# A nanobody at the lone tryptophan of an MCR_0457 protein

Let's begin with a tryptophan. It is the only one in our target sequence, an MCR_0457 family protein from Moraxellaceae, and it sits on a helix in a largely hydrophobic site. Our binder is a nanobody. Every structure and binding effect here is computed and would need confirming by experiment.

The target: MLQVISEMCPPMLNAKQRTNFAKAYNTELQNLMPTISEPKAAVQYLSTQTDYQQILNDTRQWLLSFPKADNQQMCFELAESGMGE

The starting nanobody: EVQLAESGGGLVEPGGSLRLSCAASGRTSSIEAMGWGRQAPGKQRELVATIFSFGSTMYVDSVKGRFTISRDNAKNTVYLQMNSLKPEDTAVYYCNARLDGFFGDGGESWGQGTQVTVSS

The two are predicted to dock like this:
Amino acid sequence: MLQVISEMCPPMLNAKQRTNFAKAYNTELQNLMPTISEPKAAVQYLSTQTDYQQILNDTRQWLLSFPKADNQQMCFELAESGMGE
Amino acid sequence: EVQLAESGGGLVEPGGSLRLSCAASGRTSSIEAMGWGRQAPGKQRELVATIFSFGSTMYVDSVKGRFTISRDNAKNTVYLQMNSLKPEDTAVYYCNARLDGFFGDGGESWGQGTQVTVSS
């Protein structure tokens, strides 16, 4: 899900919001992988795997089943959660 | 793996309220979102509400303003507060967890469901 969100959200955000989004994304990814020293590298490897790509495709369709305005609001809220940096 | 246990369903009059609970157990660190779907007799399962691990919420239009999803961070538990219930809210309500898939546990998990009946 976070990988799909990282694709969907940046086009909706201004430069400051994208900086805060990147911080929020990294915080959430580390929370999901607390024992992994390089979470982004782990996700990059998983993104080459067919099973993980299928999960991303299913997740993308699931997020698109919500109204576009709700997805935009989610992106703004996630970017705002990173502002405390 | 993640296991989901729903509770709080029942019979209620129109205009009444119920609160559903869903407790997650197992590899709960892999959960990116929790939420609720429902299936009325003769209909397909539909999304109702979701809460993301970062706190954002989403609702389908038919329940907006009446239903509230919330999370107890300490317990890996989500709640669905259902107010102003209508007969068309009658369904089996299923807890859902969406997983990150980092450990091969794939996609999503569903609970067994709890019956909600809104009838006079």
């Amino acid at each position: 899900m976070l990988q799909v969100i990282s694709e969907m959200c940046p086009p909706m955000l201004n430069a400051k919001q994208r900086t805060n989004f990147a911080k929020a994304y990294n915080t959430e990814l580390q929370n999901l992988m607390p024992t992994i020293s390089e979470p982004k590298a782990a996700v990059q490897y998983l993104s080459t795997q067919t099973d993980y790509q299928q999960i991303l495709n299913d997740t993308r369709q699931w997020l698109l089943s919500f109204p576009k305005a709700d997805n935009q609001q989610m992106c703004f809220e996630l970017a705002e959660s990173g502002m405390g940096e | 793996e993640v296991q989901l246990a729903e509770s709080g369903g029942g019979l209620v009059e129109p205009g009444g309220s119920l609160r559903l609970s869903c407790a997650a157990s197992g590899r709960t660190s892999s959960i990116e979102a929790m939420g609720w779907g429902r299936q009325a007799p003769g209909k397909q399962r539909e999304l109702v509400a979701t809460i993301f691990s970062f706190g954002s919420t989403m609702y389908v239009d038919s329940v907006k303003g009446r239903f509230t999803i919330s999370r107890d961070n300490a317990k890996n538990t989500v709640y669905l507060q259902m107010n102003s219930l209508k007969p068309e809210d009658t369904a089996v309500y299923y807890c859902n967890a969406r997983l990150d898939g980092f450990f091969g546990d794939g996609g999503e998990s569903w609970g067994q469901g709890t019956q909600v009946t809104v009838s006079s």

Numbering is sequential along each chain, with no antibody scheme. At the outset, the target's tryptophan, Trp62, meets the binder's Leu47, Thr50, Phe52 and Arg98. Replacements are always in the binder, and we compare each mutant with the reference, the best design so far.

## Phe54Glu, Asp100Leu, Phe102Trp

We first try glutamate in place of Phe54, leucine in place of Asp100 and tryptophan in place of Phe102. The model says they greatly weaken the interface, and it finds no reliable pose. Phe54, in CDR2, normally rests against the target's Ile5, Glu28, Met74 and Leu78. A carboxylate probably suits that oily, partly acidic patch poorly, though the other replacements may contribute.

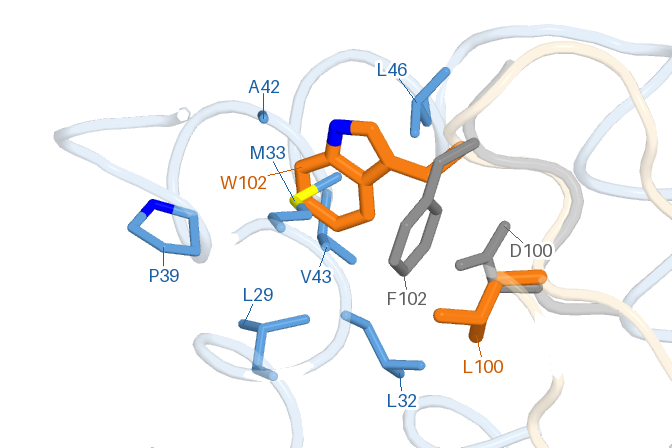
Trp102 and Leu100, overlaid on the earlier pose near the target's Leu29, Met33 and Val43, with old side chains gray, new ones orange and target residues blue. Here and below, any dashes link polar atoms that lie close in one sampled model; the text counts only contacts that most of the models share.

## Met58Leu, Arg98Val, Phe102Tyr

Next come leucine in place of Met58, valine in place of Arg98 and tyrosine in place of Phe102. This binder is predicted to be far less sticky, with no dependable pose. All three positions make contacts in the reference. Valine, for one, cannot reproduce Arg98's salt bridge to the target's Asp58, but we cannot apportion blame here.

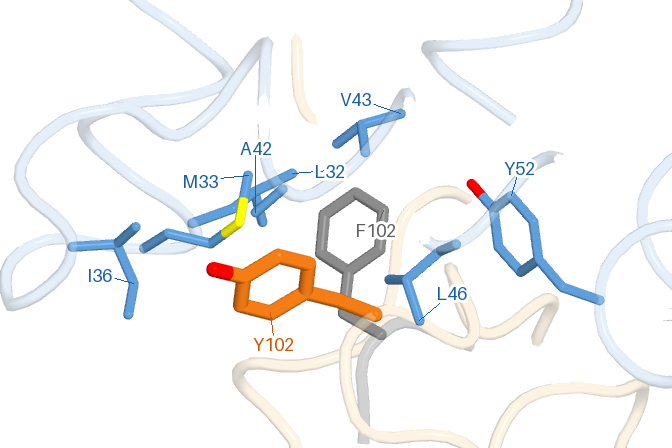
Tyrosine in place of Phe102, among the target's Leu32, Met33, Val43 and Tyr52.

## Ser29Val, Ser53Arg, Thr57Ile

With valine in place of Ser29, arginine in place of Ser53 and isoleucine in place of Thr57, predicted binding is sharply reduced. The model cannot settle on a pose. The two serines only graze the target and Thr57 has no stable partner, so the contacts don't explain the loss.

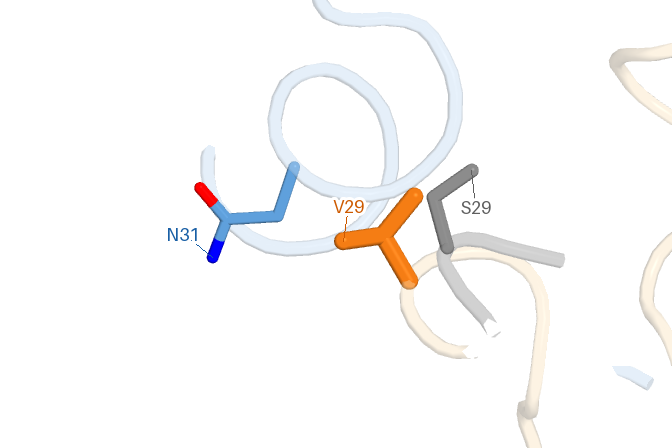
Valine in place of Ser29, overlaid on the earlier pose by the target's Asn31.

## Glu32Trp, Ala33Tyr, Phe54His

Tryptophan in place of Glu32, tyrosine in place of Ala33 and histidine in place of Phe54 are expected to weaken binding severely. No convincing pose emerges. In CDR1, Glu32 hydrogen-bonds to the backbone of the target's Met1 and Leu2, and Ala33 sits against that same methionine. Two large rings may crowd this corner, while histidine makes position 54 more polar.

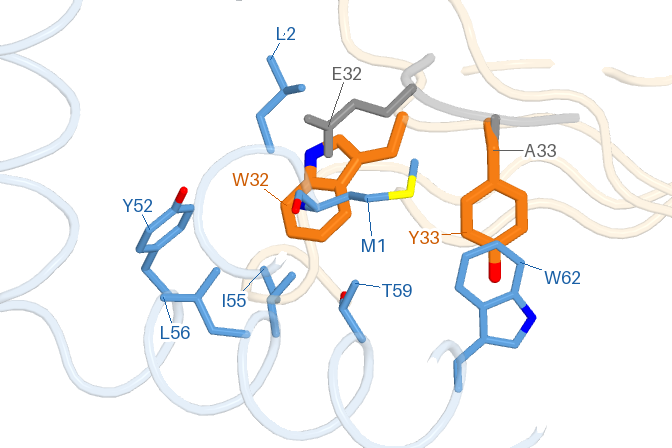
Trp32 and Tyr33, overlaid on the earlier pose near the target's Met1, Leu2 and Trp62.

## Phe102Tyr

Under tyrosine in place of Phe102 alone, computed affinity hardly moves. This CDR3 ring occupies a pocket formed by the target's Leu29, Leu32, Met33, Val43, Leu46 and Tyr52, and tyrosine keeps all those contacts. The hydroxyl seems tolerated, so the earlier loss with Tyr102 probably involves Leu58 or Val98. The starting design remains the reference.

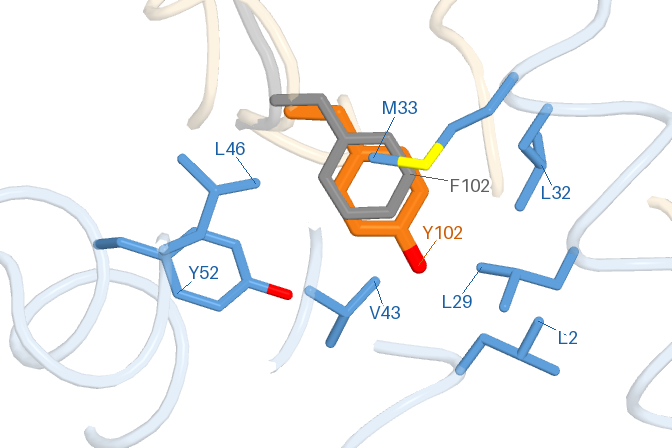
Tyrosine in place of Phe102, beside the target's Leu29, Leu32, Met33 and Tyr52.

## Thr57Lys, Phe102Tyr, Phe103Tyr

Now take lysine in place of Thr57 and tyrosine in place of both Phe102 and Phe103. Predicted recognition improves over the reference. Phe103 has no lasting contact, whereas Tyr103 lies against the target's Met33 and Ile36 and hydrogen-bonds to Thr35, including its backbone. Tyr102 keeps its pocket, and Lys57 just brushes the target's Glu77. A polar ring anchoring that target loop is a likely explanation, though Tyr103 isn't tested alone. This mutant becomes the reference.

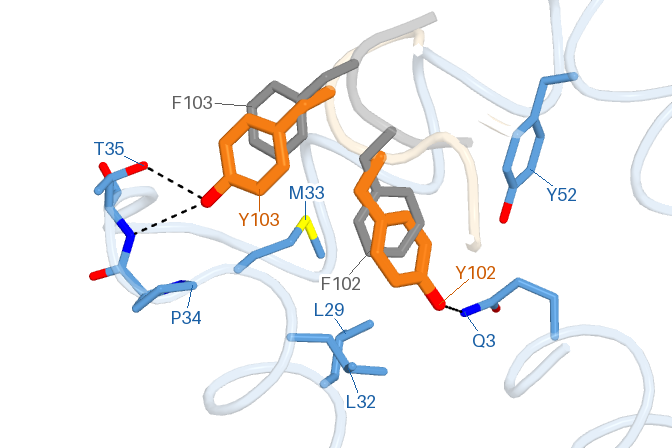
Tyrosines in place of Phe102 and Phe103, near the target's Met33, Pro34 and Thr35.

## Ser30Gly, Ser53Arg, Asp100Asn

The model says glycine in place of Ser30, arginine in place of Ser53 and asparagine in place of Asp100 leave the interface about as strong. Arg53 turns a hydrogen bond with the target's Glu28 into a salt bridge and reaches Leu32. However, the binder's Phe54 loses that glutamate, and Tyr103 loses its backbone hydrogen bond. Gains and losses may cancel, and we keep the reference.

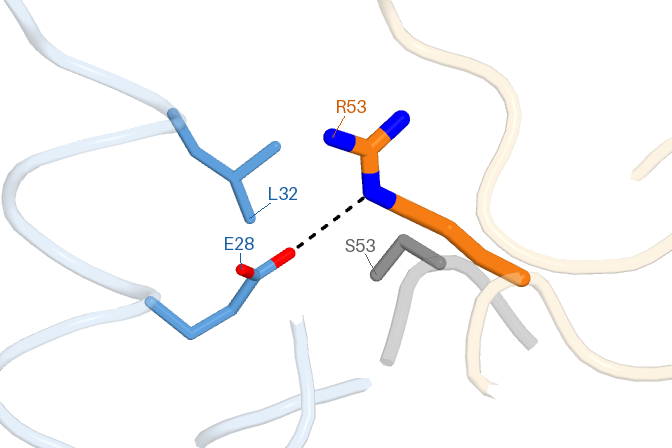
Arginine in place of Ser53, with the target's Glu28 and Leu32.

## Arg98Val

Valine in place of Arg98, by itself, renders the binder far less sticky in the prediction, with no trustworthy pose. In this reference, Arg98 leans on the target's Trp62 without the starting salt bridge. Arginine offers an aromatic ring both a long flank and a positive charge, and valine presumably lacks the reach or the chemistry to substitute.

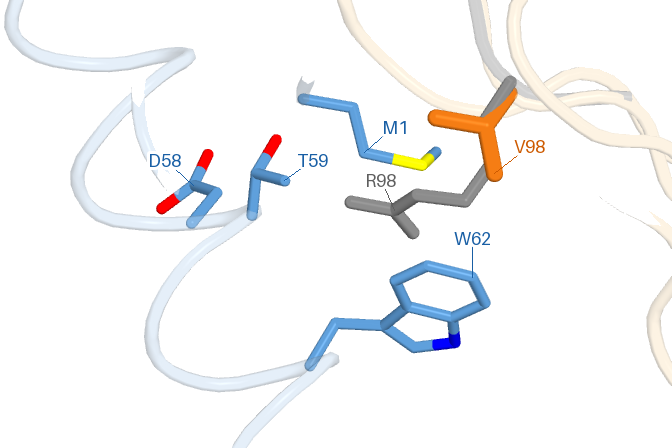
Valine in place of Arg98, overlaid on the earlier pose near the target's Asp58 and Trp62.

## Ala33Tyr, Phe52Gly, Tyr102Val

With tyrosine in place of Ala33, glycine in place of Phe52 and valine in place of Tyr102, modelled binding is greatly reduced. The pose becomes uncertain. Phe52 normally fits among the target's Met1, Trp62, Leu63 and Met74. Removing it and shrinking Tyr102 probably leaves two hydrophobic hollows underfilled, and Tyr33 may add crowding.

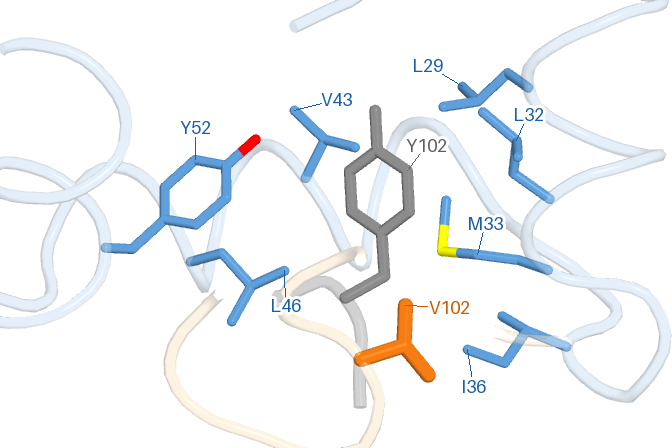
Valine in place of Tyr102, overlaid on the earlier pose among the target's Leu29, Met33 and Val43.

## Ser29His, Ser53Tyr, Tyr102Lys

Histidine in place of Ser29, tyrosine in place of Ser53 and lysine in place of Tyr102 are expected to weaken binding. Tyr53 preserves the hydrogen bond to the target's Glu28, but Lys102 gives up the pocket and only skims the target's Leu32. The binder's Glu32 and Ala33 also lose contacts. A charge being unwelcome in that pocket is a plausible reading.

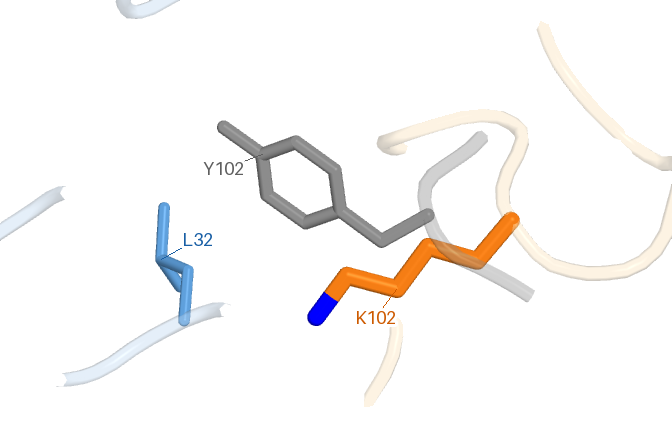
Lysine in place of Tyr102 near the target's Leu32, with the old binder overlaid on the new pose.

## Phe52Ile, Arg98Lys, Gly101Leu

Under isoleucine in place of Phe52, lysine in place of Arg98 and leucine in place of Gly101, predicted affinity moves downward. Lys98 still reaches the target's Trp62, and Leu101 gains packing against its Tyr52 and Ile55. But Ile52 loses the target's Trp62 and Leu63, suggesting that a branched chain fills this space less well than a flat ring.

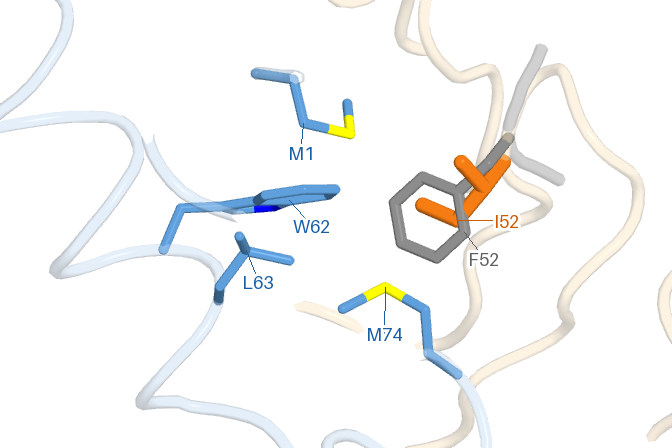
Isoleucine in place of Phe52, with the target's Met1, Trp62, Leu63 and Met74.

## Phe52Trp

With tryptophan in place of Phe52 as the only replacement, computed recognition is poorer than in the reference. Yet the larger ring keeps every partner and adds the target's Ile5. The contacts don't account for this, though the extra bulk may strain the fit.

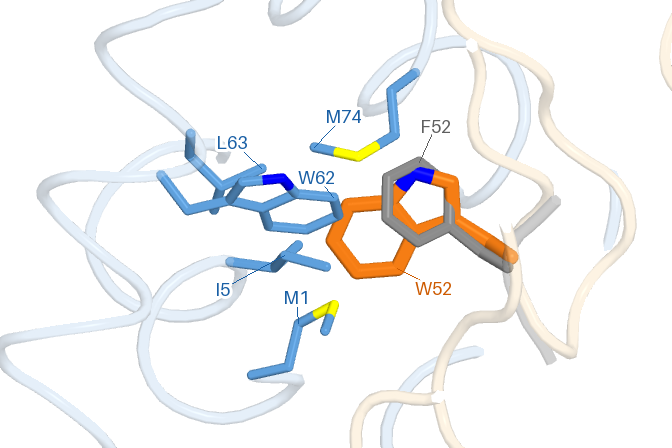
Tryptophan in place of Phe52, with the target's Met1, Ile5, Trp62 and Met74.

## Leu99Asp

The model says aspartate in place of Leu99 strengthens the interface. Either side chain makes only glancing contact with the target's Ile55, so look next door. The binder's Asp100 now hydrogen-bonds to the backbone of the target's Met1 and nestles against Met1 and Ile55, although Tyr102 loses one pocket contact. The benefit seems indirect, perhaps through a shift in CDR3. We adopt this mutant as the reference.

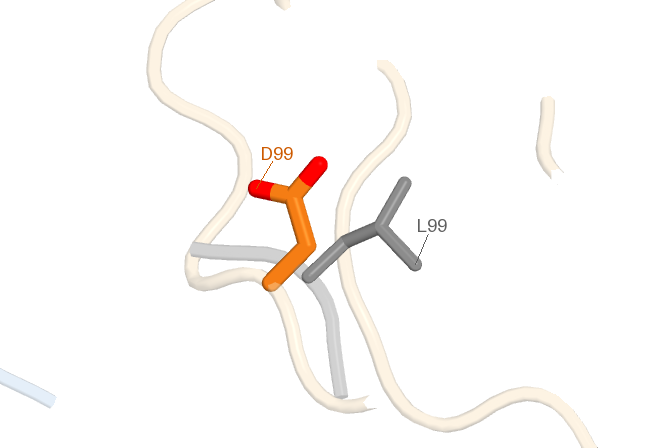
Aspartate in place of Leu99, with no target residue near enough to draw.

## Ser30Gly, Met58Leu, Arg98Val

Glycine in place of Ser30, leucine in place of Met58 and valine in place of Arg98 make the predicted binder much less sticky. No credible pose remains. Here Arg98 contacts the target's Met1 and Trp62 and again pairs with Asp58. Valine's earlier result makes it the main suspect, so we learn little about Leu58.

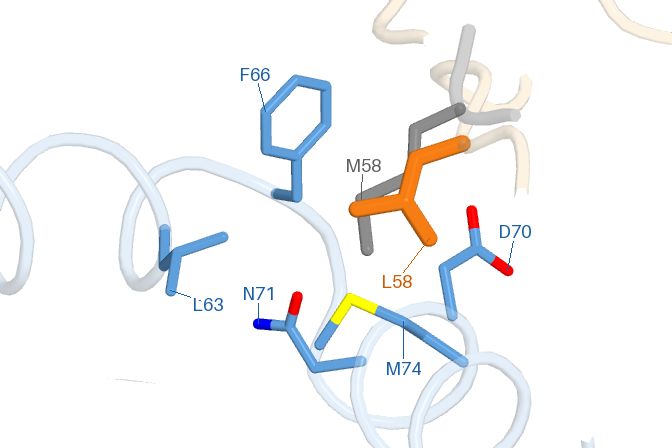
Leucine in place of Met58, near the target's Phe66, Asp70, Asn71 and Met74.

## Ser53Asp, Met58His, Asp99Asn

With aspartate in place of Ser53, histidine in place of Met58 and asparagine in place of Asp99, predicted binding falls steeply. The model offers no firm pose. Asp53 would face the target's Glu28, inviting repulsion. Histidine may also fit poorly where the flexible methionine lies along the target's Phe66, Asp70, Asn71 and Met74.

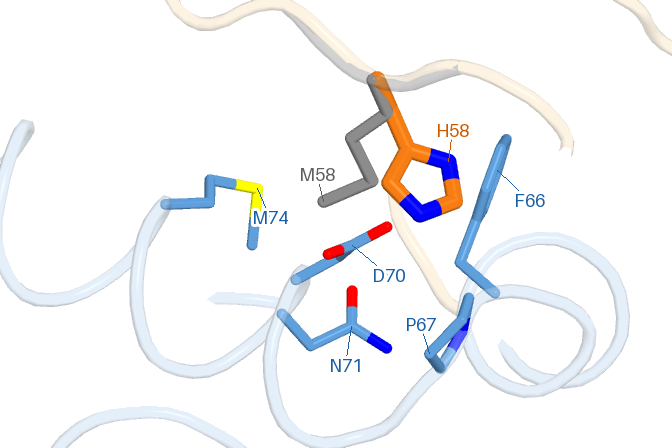
Histidine in place of Met58, overlaid on the earlier pose near the target's Phe66, Asp70 and Met74.

## Phe52Met, Arg98Phe, Asp100Asn

Methionine in place of Phe52, phenylalanine in place of Arg98 and asparagine in place of Asp100 are expected to weaken binding greatly. Met52 loses the target's Leu63. Phe98 still meets the target's Trp62 but forfeits the salt bridge, and Asn100 drops the hydrogen bonds to the target's Met1 and Thr59. Hydrophobic contact apparently cannot make up for these combined losses.

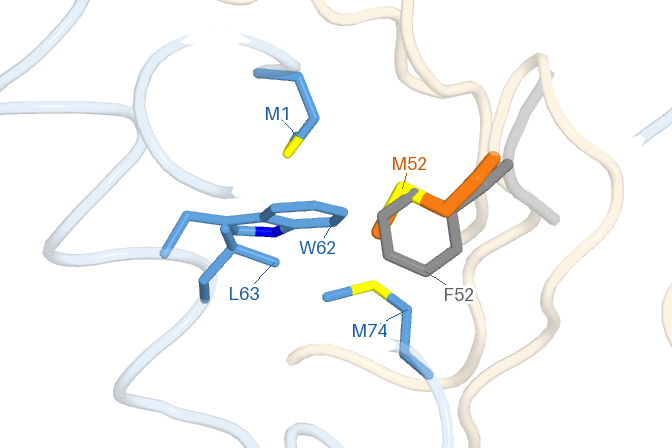
Methionine in place of Phe52, with the target's Met1, Trp62, Leu63 and Met74.

## Ser30Arg, Glu32Gly, Asp99Trp

Under arginine in place of Ser30, glycine in place of Glu32 and tryptophan in place of Asp99, computed affinity moves upward. Arg30 stretches across the target's Leu32 and Pro34, where serine scarcely reached. Gly32 surrenders the hydrogen bonds to the backbone of the target's Met1 and Leu2, but the binder's Asp100 now bonds to both. Trp99 hardly contacts the target, so position 99 evidently need not be acidic. We cannot separate these contributions, and all three replacements carry forward.

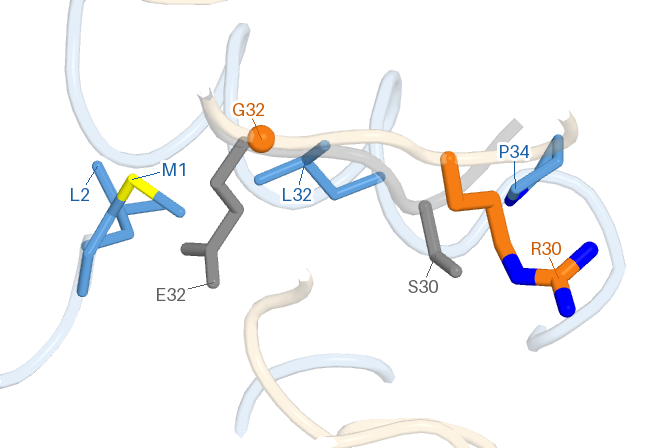
Gly32 and Arg30, with the target's Met1, Leu2, Leu32 and Pro34.

## What this target wants

That mutant is our best design, predicted to bind far better than the start, with a confidently modelled interface. It carries Arg30, Gly32, Lys57, Trp99, Tyr102 and Tyr103.

Its sequence: EVQLAESGGGLVEPGGSLRLSCAASGRTSRIGAMGWGRQAPGKQRELVATIFSFGSKMYVDSVKGRFTISRDNAKNTVYLQMNSLKPEDTAVYYCNARWDGYYGDGGESWGQGTQVTVSS

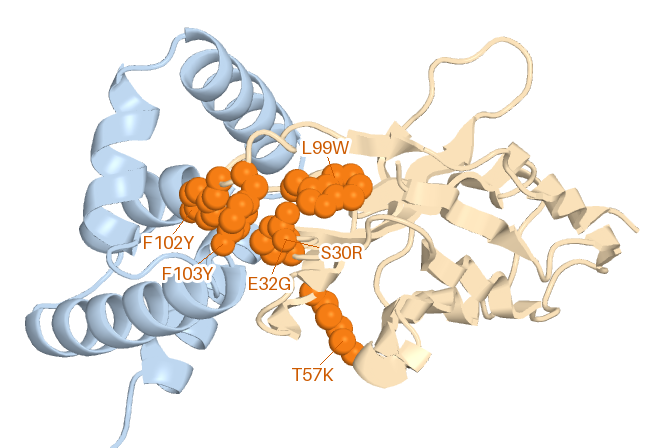
The final complex, with the target pale blue, the binder pale orange and side chains that differ from the start as orange spheres.

The predictions favor an aromatic core: phenylalanine at binder position 52 beside the target's Trp62, and phenylalanine or tyrosine in the pocket at 102. They favor arginine at 98, against that same tryptophan. Phe54 and Met58 are worth keeping on the neighboring hydrophobic surface, although neither is tested alone.

Around that core, the best models use polar anchors. The binder's Asp100 holds the target's N-terminal backbone, Ser53 its Glu28, Ser56 its Glu77, Lys64 its Asp70 and Tyr103 its Thr35. Arg30 adds packing at the rim, and position 99 accepts very different side chains.

The predictions argue most directly against valine at 98 and tryptophan at 52. More tentatively, they disfavor smaller side chains at 52, a small or charged one at 102, bulk at 33, polar groups at 54, and an acid facing the target's Glu28.